Researcher: The target is a small CPxCG-related zinc finger protein from Desulfovibrionaceae: MADATTIILGGVECDYDPQTKTALVYCANCSERNEVEVWLSEDGLAEYAGFVCEKCGYFNTPEG

The starting binder is an antibody Fv, numbered sequentially along each chain: VH: QVQLQQSGAEVKKPGESLKISCEASGYDLTNLRIGWVRQMPGKGLEWMGIIKPALGAKRYSPPFQGQVTITADRSITTAYLEWSSLKASDTAMYYCARVLFGYPYPGMDPWGQGTLVTVSS VL: DIQMTQSPDSLAVSLGERATINCESSQTLLSSHQGLLFLAWYQQKPGQPPKLLISWGSKRASGVPDRFSGSGSGTSFTLTISSLQAEDVAVYYCQQTLQLPFTFGQGTRLEIK

In silico complex, binder last:
């Protein structure tokens, strides 16, 4: 059984829900956790697109 | 600067397989993402999907899920678009482009020169 | 998915006159905190790949003449060419860049009247 409850995003371990394929990513502006859709390589490496924080409306990208 | 070079035009028959390529060159390719866009004759641009070659992580637009396969070769920073069984309706120009999510700006820039795929019986 | 609708499908404009192309999104493309619009414009000349003209709704890409300008609100966007030149004959596309899939408008063909 692989540890499907966490993944690595940009070198940081994040909570991951394999049922919804979402990770909890902190907003760079307000630190609110956001549920962000991720997609995985065969090796379990994850990617996500930018997102607008649900709390503060700040746009977050994987590159910062 | 990033440059994208696509493989040459293809003329195929229905039922044949095909794999076309988009090779990236330049510097700072670690975070490169390549998107694929279809343009059927006389029609507009359609987003097909995206891949990050360094990770192999990919995502399809729903109409293309299961219709085509996007892959990559990390060692030569090349993305591929592959059909196991071509249909006449696959006749189109296929573009690859670098996809930026927001840094330094969002959008698709640069674009490859395009690969014309013609499928006819 | 976010739907993008352009208008008109085509237009003809005299040299030196203003051309206006509209684009609407099915949902807001605005980051309210930063005031950023996730809308890009592309130019595709005959026989060529598309070329990025504008990102962020209004920011011209490098090398794009200042006769091209973009503006918009959260769901309604405009590309304006202030004084049409012969080399501006092309099909123009808007694209939302907020969330995957990054959908395009259907395109607007611009011709010289």
């Amino acid at each position: 059984m692989a540890d499907a409850t966490t993944i690595i995003l940009g070198g940081v371990e994040c909570d991951y829900d394999p049922q919804t394929k979402t990770a909890l990513v902190y907003c760079a502006n307000c630190s609110e956790r956001n549920e962000v859709e991720v997609w995985l390589s065969e090796d379990g490496l994850a990617e996500y697109a930018g997102f607008v924080c649900e709390k503060c409306g700040y746009f977050n990208t994987p590159e910062g | 600067q990033v440059q994208l070079q696509q493989s040459g035009a293809e003329v195929k028959k229905p039922g044949e397989s095909l794999k076309i390529s988009c090779e990236a060159s330049g510097y700072d390719l670690t975070n490169l993402r390549i998107g694929w866009v279809r343009q059927m004759p006389g029609k507009g641009l359609e987003w097909m999907g995206i891949i990050k070659p360094a990770l192999g992580a990919k995502r399809y637009s729903p109409p293309f899920q299961g219709q085509v396969t996007i892959t990559a070769d990390r060692s030569i920073t090349t993305a591929y678009l592959e059909w196991s069984s071509l249909k006449a309706s696959d006749t189109a120009m296929y573009y690859c482009a670098r996809v930026l999510f927001g840094y330094p700006y969002p959008g698709m820039d640069p674009w490859g020169q395009g690969t014309l795929v013609t499928v006819s019986s | 998915d976010i739907q993008m609708t352009q208008s008109p499908d085509s237009l003809a404009v005299s040299l030196g006159e203003r051309a206006t192309i509209n684009c609407e999104s099915s949902q807001t493309l605005l980051s309210s905190h930063q005031g950023l619009l996730f809308l890009a414009w592309y130019q595709q000349k005959p026989g060529q790949p598309p070329k990025l003209l504008i990102s962020w709704g209004s920011k011209r890409a490098s090398g794009v003449p200042d006769r091209f300008s973009g503006s918009g609100s959260g769901t309604s966007f405009t590309l304006t060419i202030s004084s049409l030149q012969a080399e501006d004959v092309a099909v123009y596309y808007c694209q939302q860049t907020l969330q995957l899939p990054f959908t395009f408008g259907q395109g607007t063909r611009l011709e010289i009247k």

How does it sit?

Modeller: The structures here are computed, so every effect on binding is a prediction too. Heavy-chain Arg33, Lys52 and Arg59 form salt bridges with the target's Glu37, Glu47 and Glu63. Heavy-chain Phe101 and light-chain Leu100 meet at target Ala49, while light-chain CDR1 lies along the target strand from Gly57 to Phe59.

Researcher: Light-chain Gln34 rests against target Tyr58 and Phe59 and hydrogen-bonds to the Phe59 backbone. What does Q34V do?

Modeller: It is predicted to destabilize the complex severely, so the starting design remains the baseline. The variant has no reliable docked arrangement. Valine is short and lacks an amide, so it probably cannot replace that hydrogen bond.

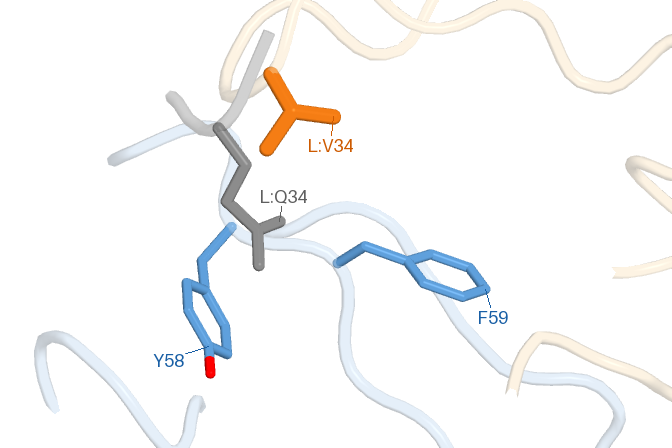
Light-chain Q34V beside target Tyr58 and Phe59, with the old side chain gray, the new one orange and target residues blue. The close-ups each come from a single predicted structure, whose polar contacts are dashed; a bond that most other predictions lack is treated as absent in the text.

Researcher: Heavy-chain Arg59 pairs with target Glu37 and leans on Trp39. What about R59M?

Modeller: Predicted stability hardly moves, and arginine stays. Methionine touches both residues without the salt bridge, while heavy-chain Ile50 and Ala57 gain contact with Trp39, and Ala57 with target Leu40. The extra packing may offset the lost charge pair.

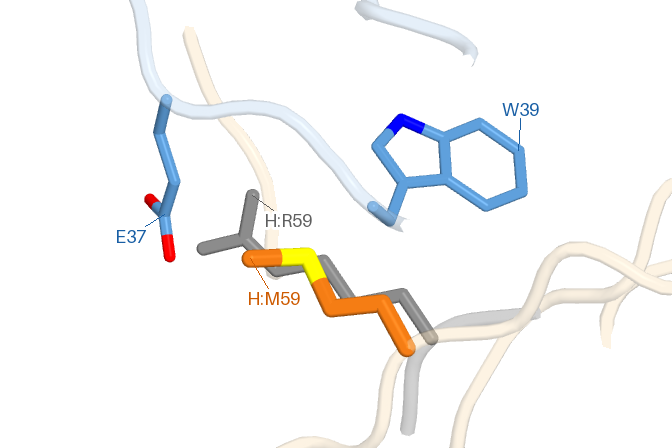
Heavy-chain R59M with target Glu37 and Trp39.

Researcher: Back at light-chain Gln34, against target Tyr58 and Phe59, how does Q34L fare?

Modeller: Sharp destabilization is predicted, and the mutation is dropped. Again the binder finds no convincing placement. Leucine is closer to glutamine in size, which suggests that the missing ingredient is the polar amide.

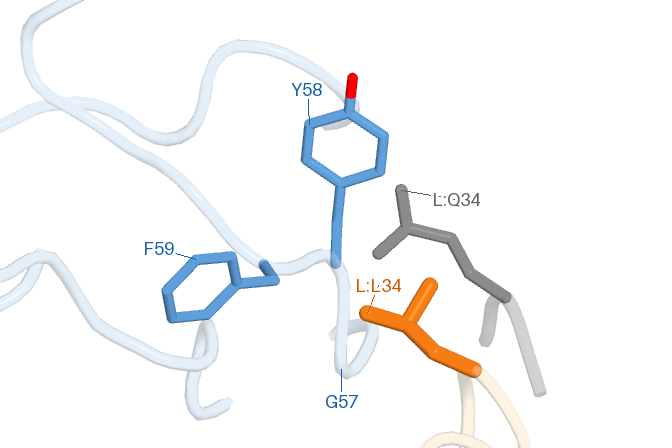
Light-chain Q34L with target Gly57, Tyr58 and Phe59.

Researcher: Heavy-chain Leu55 touches target Leu45 and has a backbone hydrogen bond to Ser41. What happens with L55Y?

Modeller: This variant is predicted to stabilize the complex and becomes the baseline. Tyrosine loses the Ser41 bond but spreads over target Leu45, Ala46 and Glu47. Heavy-chain Lys52 and Ala57 also settle against Glu47, and Phe101 gains a backbone hydrogen bond to target Glu63. The broad ring probably covers this strand better.

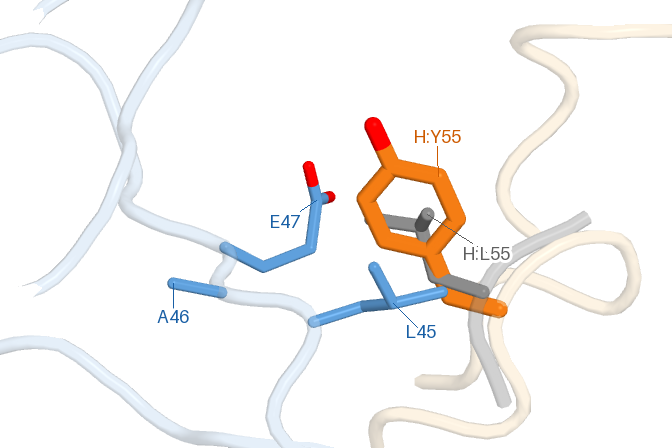
Heavy-chain L55Y with target Leu45, Ala46 and Glu47.

Researcher: Heavy-chain Phe101 now touches target Trp39, Ala49, Pro62 and Glu63. And F101I?

Modeller: The complex is predicted to be much less stable, so phenylalanine stays. Isoleucine touches only target Ala49 and Phe59, and the backbone hydrogen bonds from heavy-chain residues 101 to 103 to Glu63 disappear. A smaller, branched side chain apparently cannot span from Trp39 to Pro62.

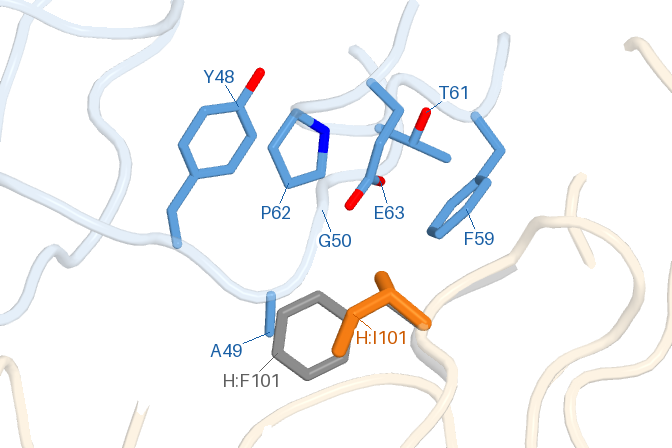
Heavy-chain F101I with target Ala49, Phe59, Pro62 and Glu63.

Researcher: Heavy-chain Arg33 forms salt bridges with target Glu47 and Glu63. What does R33K do?

Modeller: Although it keeps the charge, it is predicted to destabilize the complex greatly and is set aside. Lysine makes no lasting target contact, and heavy-chain Ala57 loses touch with Glu47. Arginine's longer reach and forked guanidinium group are probably needed to engage both glutamates.

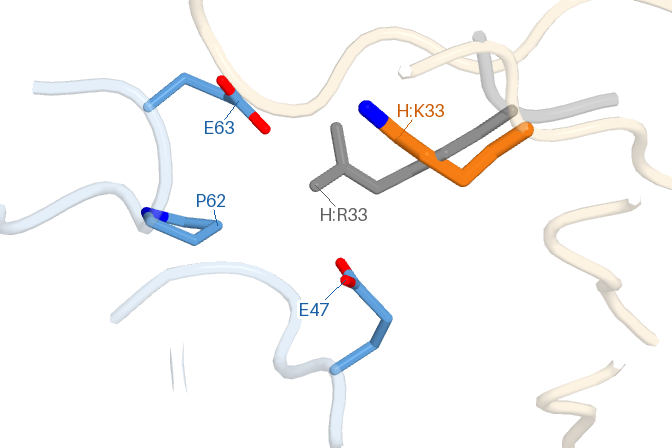
Heavy-chain R33K with target Glu47, Pro62 and Glu63.

Researcher: Light-chain Phe38 sits against target Phe59. How about F38Y?

Modeller: The prediction is essentially neutral, leaving the baseline as it is. Tyrosine still meets Phe59, and its hydroxyl finds no evident partner. Light-chain Leu98 gains contact with Phe59 and heavy-chain Phe101 with target Thr61, while the heavy-chain backbone bonds to Glu63 go. These shifts may cancel, or simply matter little.

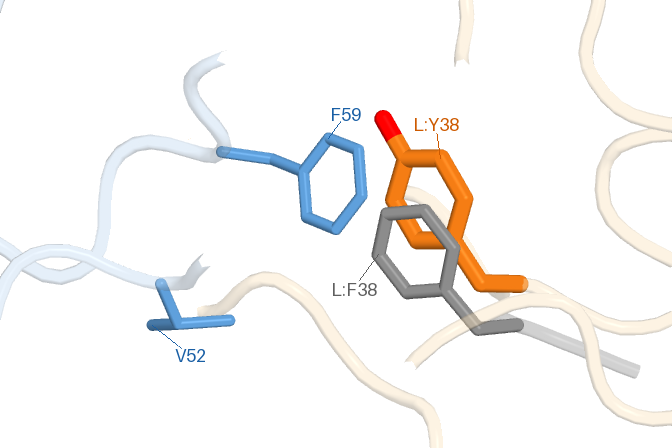
Light-chain F38Y with target Val52 and Phe59.

Researcher: Light-chain Leu100 lies against target Trp39 and Ala49. What follows from L100S?

Modeller: A large loss of stability is predicted, so leucine is retained. No dependable binding arrangement emerges. Small, polar serine would presumably leave that hydrophobic patch poorly covered.

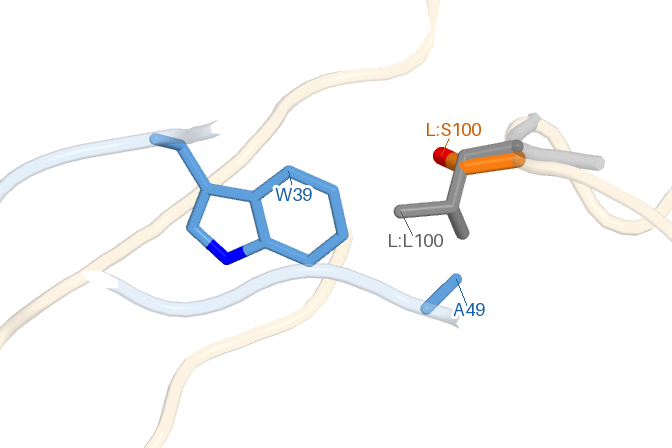
Light-chain L100S with target Trp39 and Ala49.

Researcher: Heavy-chain Tyr103 touches target Glu63 and hydrogen-bonds to it through the backbone. What about Y103P?

Modeller: It is predicted to leave stability about where it was and is not adopted. Proline, which has no backbone NH, only grazes target Thr61 and Gly64. Heavy-chain Phe101 and Gly102 also lose their bonds to Glu63, so this network seems dispensable.

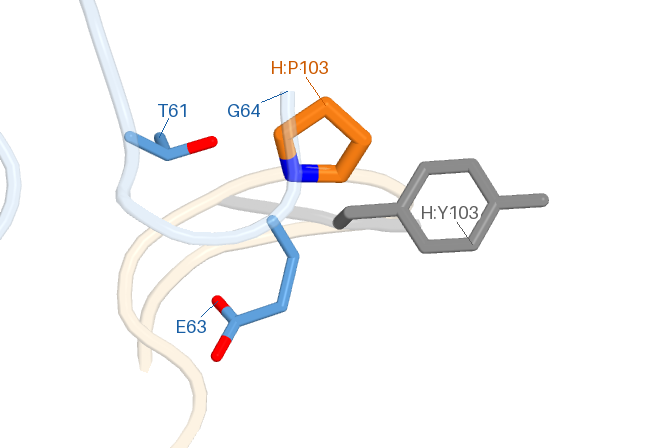
Heavy-chain Y103P with target Thr61, Glu63 and Gly64.

Researcher: Light-chain Ser31 hydrogen-bonds to the backbone of target Gly57. Does S31T change anything?

Modeller: Very little in predicted stability, and serine stays. Threonine just brushes target Val52, Gly57 and Phe59. The serine's hydrogen bond may contribute little by itself.

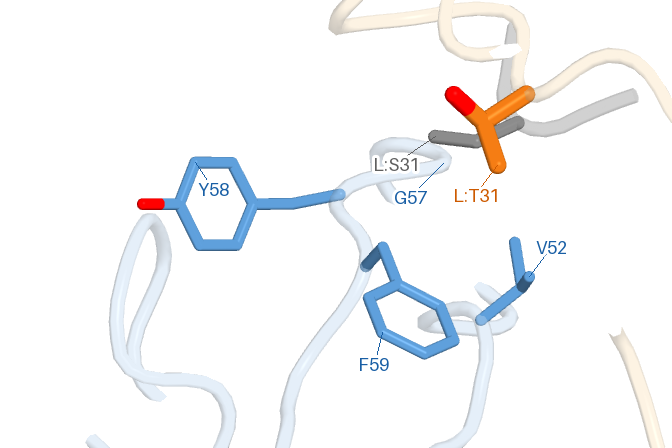
Light-chain S31T with target Val52, Gly57, Tyr58 and Phe59.

Researcher: Returning to heavy-chain Phe101, among target Trp39, Ala49, Pro62 and Glu63, what does F101A do?

Modeller: It is predicted to destabilize the complex heavily and is discarded. The binder's position becomes uncertain. Replacing the ring with a methyl group likely leaves a gap in the interface.

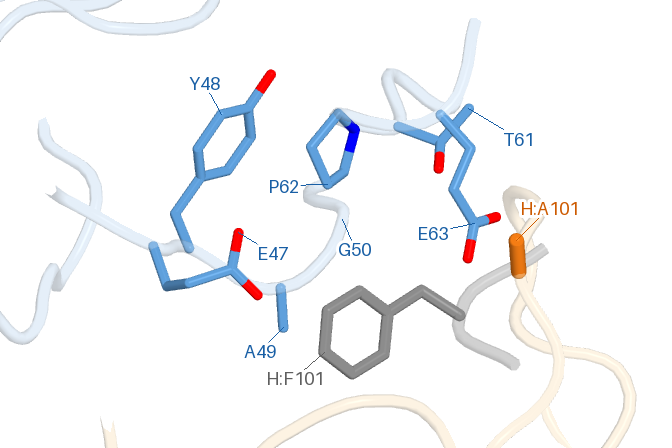
Heavy-chain F101A, overlaid on the baseline's pose, with target Ala49, Pro62 and Glu63.

Researcher: Light-chain Leu98 makes only glancing contact with target Gly50 and Val52. How does L98Y fare?

Modeller: A more stable complex is predicted, and this becomes the baseline. Tyrosine rests properly against Val52, its larger ring probably closing a gap that leucine leaves.

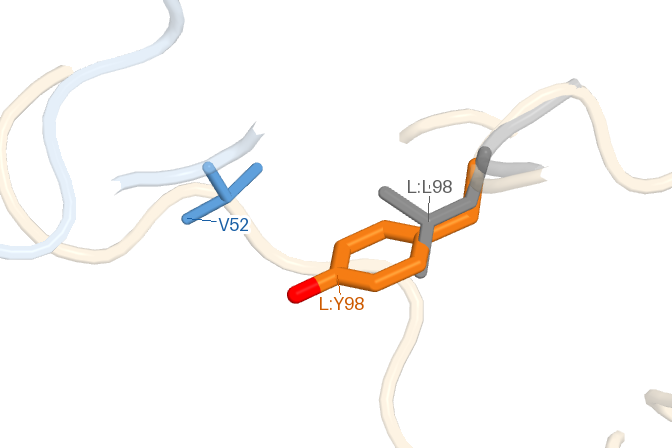
Light-chain L98Y with target Val52.

Researcher: With light-chain Tyr98 against target Val52, what about Y98M?

Modeller: That is predicted to destabilize the complex, so tyrosine is kept. Methionine skims Gly50 and Val52, much as leucine does. A broad, rigid ring seems to suit this surface better than either nonaromatic chain.

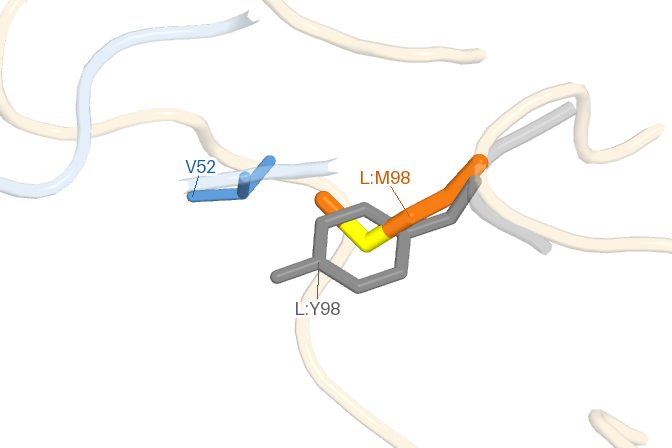
Light-chain Y98M with target Val52.

Researcher: Heavy-chain Phe101 still contacts target Trp39, Ala49, Pro62 and Glu63. And F101S?

Modeller: Predicted stability falls steeply, and the baseline stands. The variant has no trustworthy docked structure. Together with isoleucine and alanine, serine points to a need for the ring's size and flat shape.

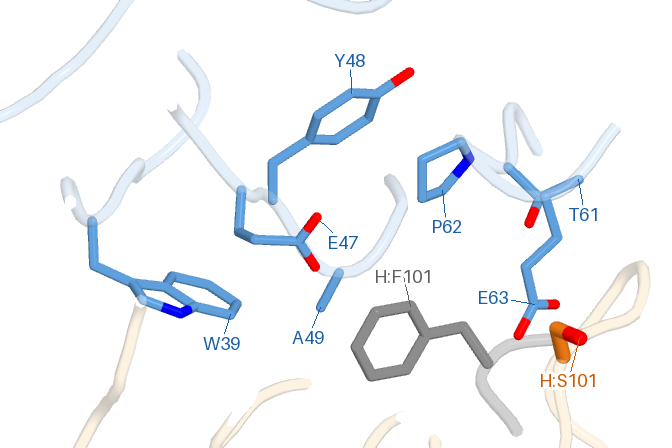
Heavy-chain F101S, overlaid on the baseline's pose, with target Trp39, Ala49, Pro62 and Glu63.

Researcher: At light-chain Phe38, which touches target Phe59, what does F38L do?

Modeller: It is predicted to stabilize the complex and joins the baseline. Leucine keeps the Phe59 contact, and light-chain Ser32 gains a backbone-to-backbone hydrogen bond with target Gly57. The heavy-chain backbone bonds to Glu63 are lost. Being smaller than phenylalanine or tyrosine, leucine may let CDR1 settle closer to the strand.

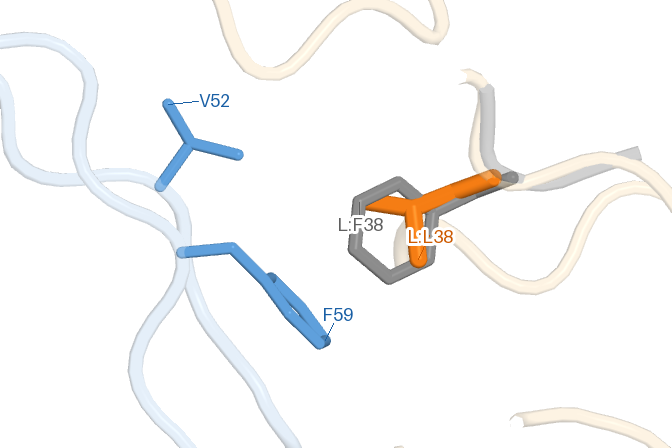
Light-chain F38L with target Val52 and Phe59.

Researcher: Light-chain His33 hydrogen-bonds to target Asn29, touches Gly57 and Tyr58, and pairs with Gly57 through the backbone. What about H33L?

Modeller: No appreciable change in stability is predicted, so histidine stays. Leucine gives up the Asn29 bond, keeps the other contacts and adds target Cys56. The backbone pairing may matter more than the side chain here.

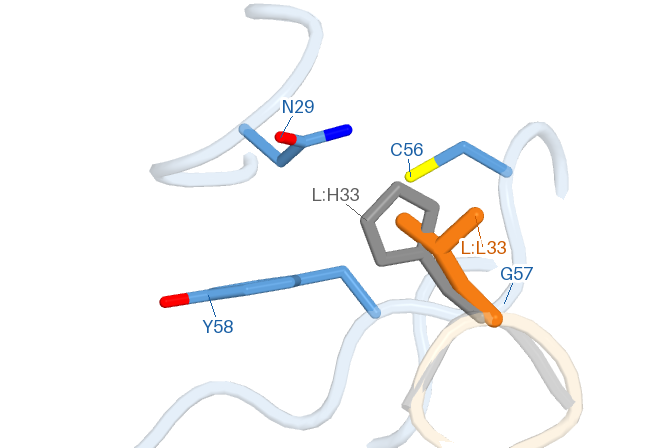
Light-chain H33L with target Asn29, Cys56, Gly57 and Tyr58.

Researcher: Which design comes out best overall?

Modeller: The one combining heavy-chain L55Y with light-chain L98Y and F38L. It is predicted to form a far more stable complex than the starting design, with a confidently modelled interface.

Its sequence is: VH: QVQLQQSGAEVKKPGESLKISCEASGYDLTNLRIGWVRQMPGKGLEWMGIIKPAYGAKRYSPPFQGQVTITADRSITTAYLEWSSLKASDTAMYYCARVLFGYPYPGMDPWGQGTLVTVSS VL: DIQMTQSPDSLAVSLGERATINCESSQTLLSSHQGLLLLAWYQQKPGQPPKLLISWGSKRASGVPDRFSGSGSGTSFTLTISSLQAEDVAVYYCQQTYQLPFTFGQGTRLEIK

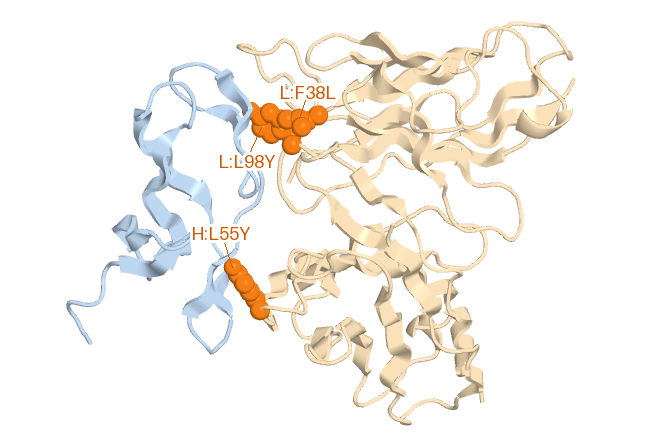
The final complex, with the target pale blue, the binder pale orange and side chains that differ from the start as orange spheres.

Researcher: So what does this target want from a binder?

Modeller: The predictions favor hydrophobic cover over target Trp39 and Ala49, from heavy-chain Phe101 and light-chain Leu100. They also favor precise polar partners: heavy-chain Arg33 between target Glu47 and Glu63, and light-chain Gln34 at the target's Phe59 backbone.

Around those anchors, they favor tyrosine at heavy-chain 55 over target Leu45 and Glu47, tyrosine at light-chain 98 against target Val52, and a compact leucine at light-chain 38 beside target Phe59. Heavy-chain 59 and 103 and light-chain 31 and 33 each tolerate the one substitution tried.

The predictions argue against shrinking heavy-chain Phe101, putting serine at light-chain 100, giving up the ring at light-chain 98, making light-chain Gln34 nonpolar, or treating lysine as a substitute for heavy-chain Arg33.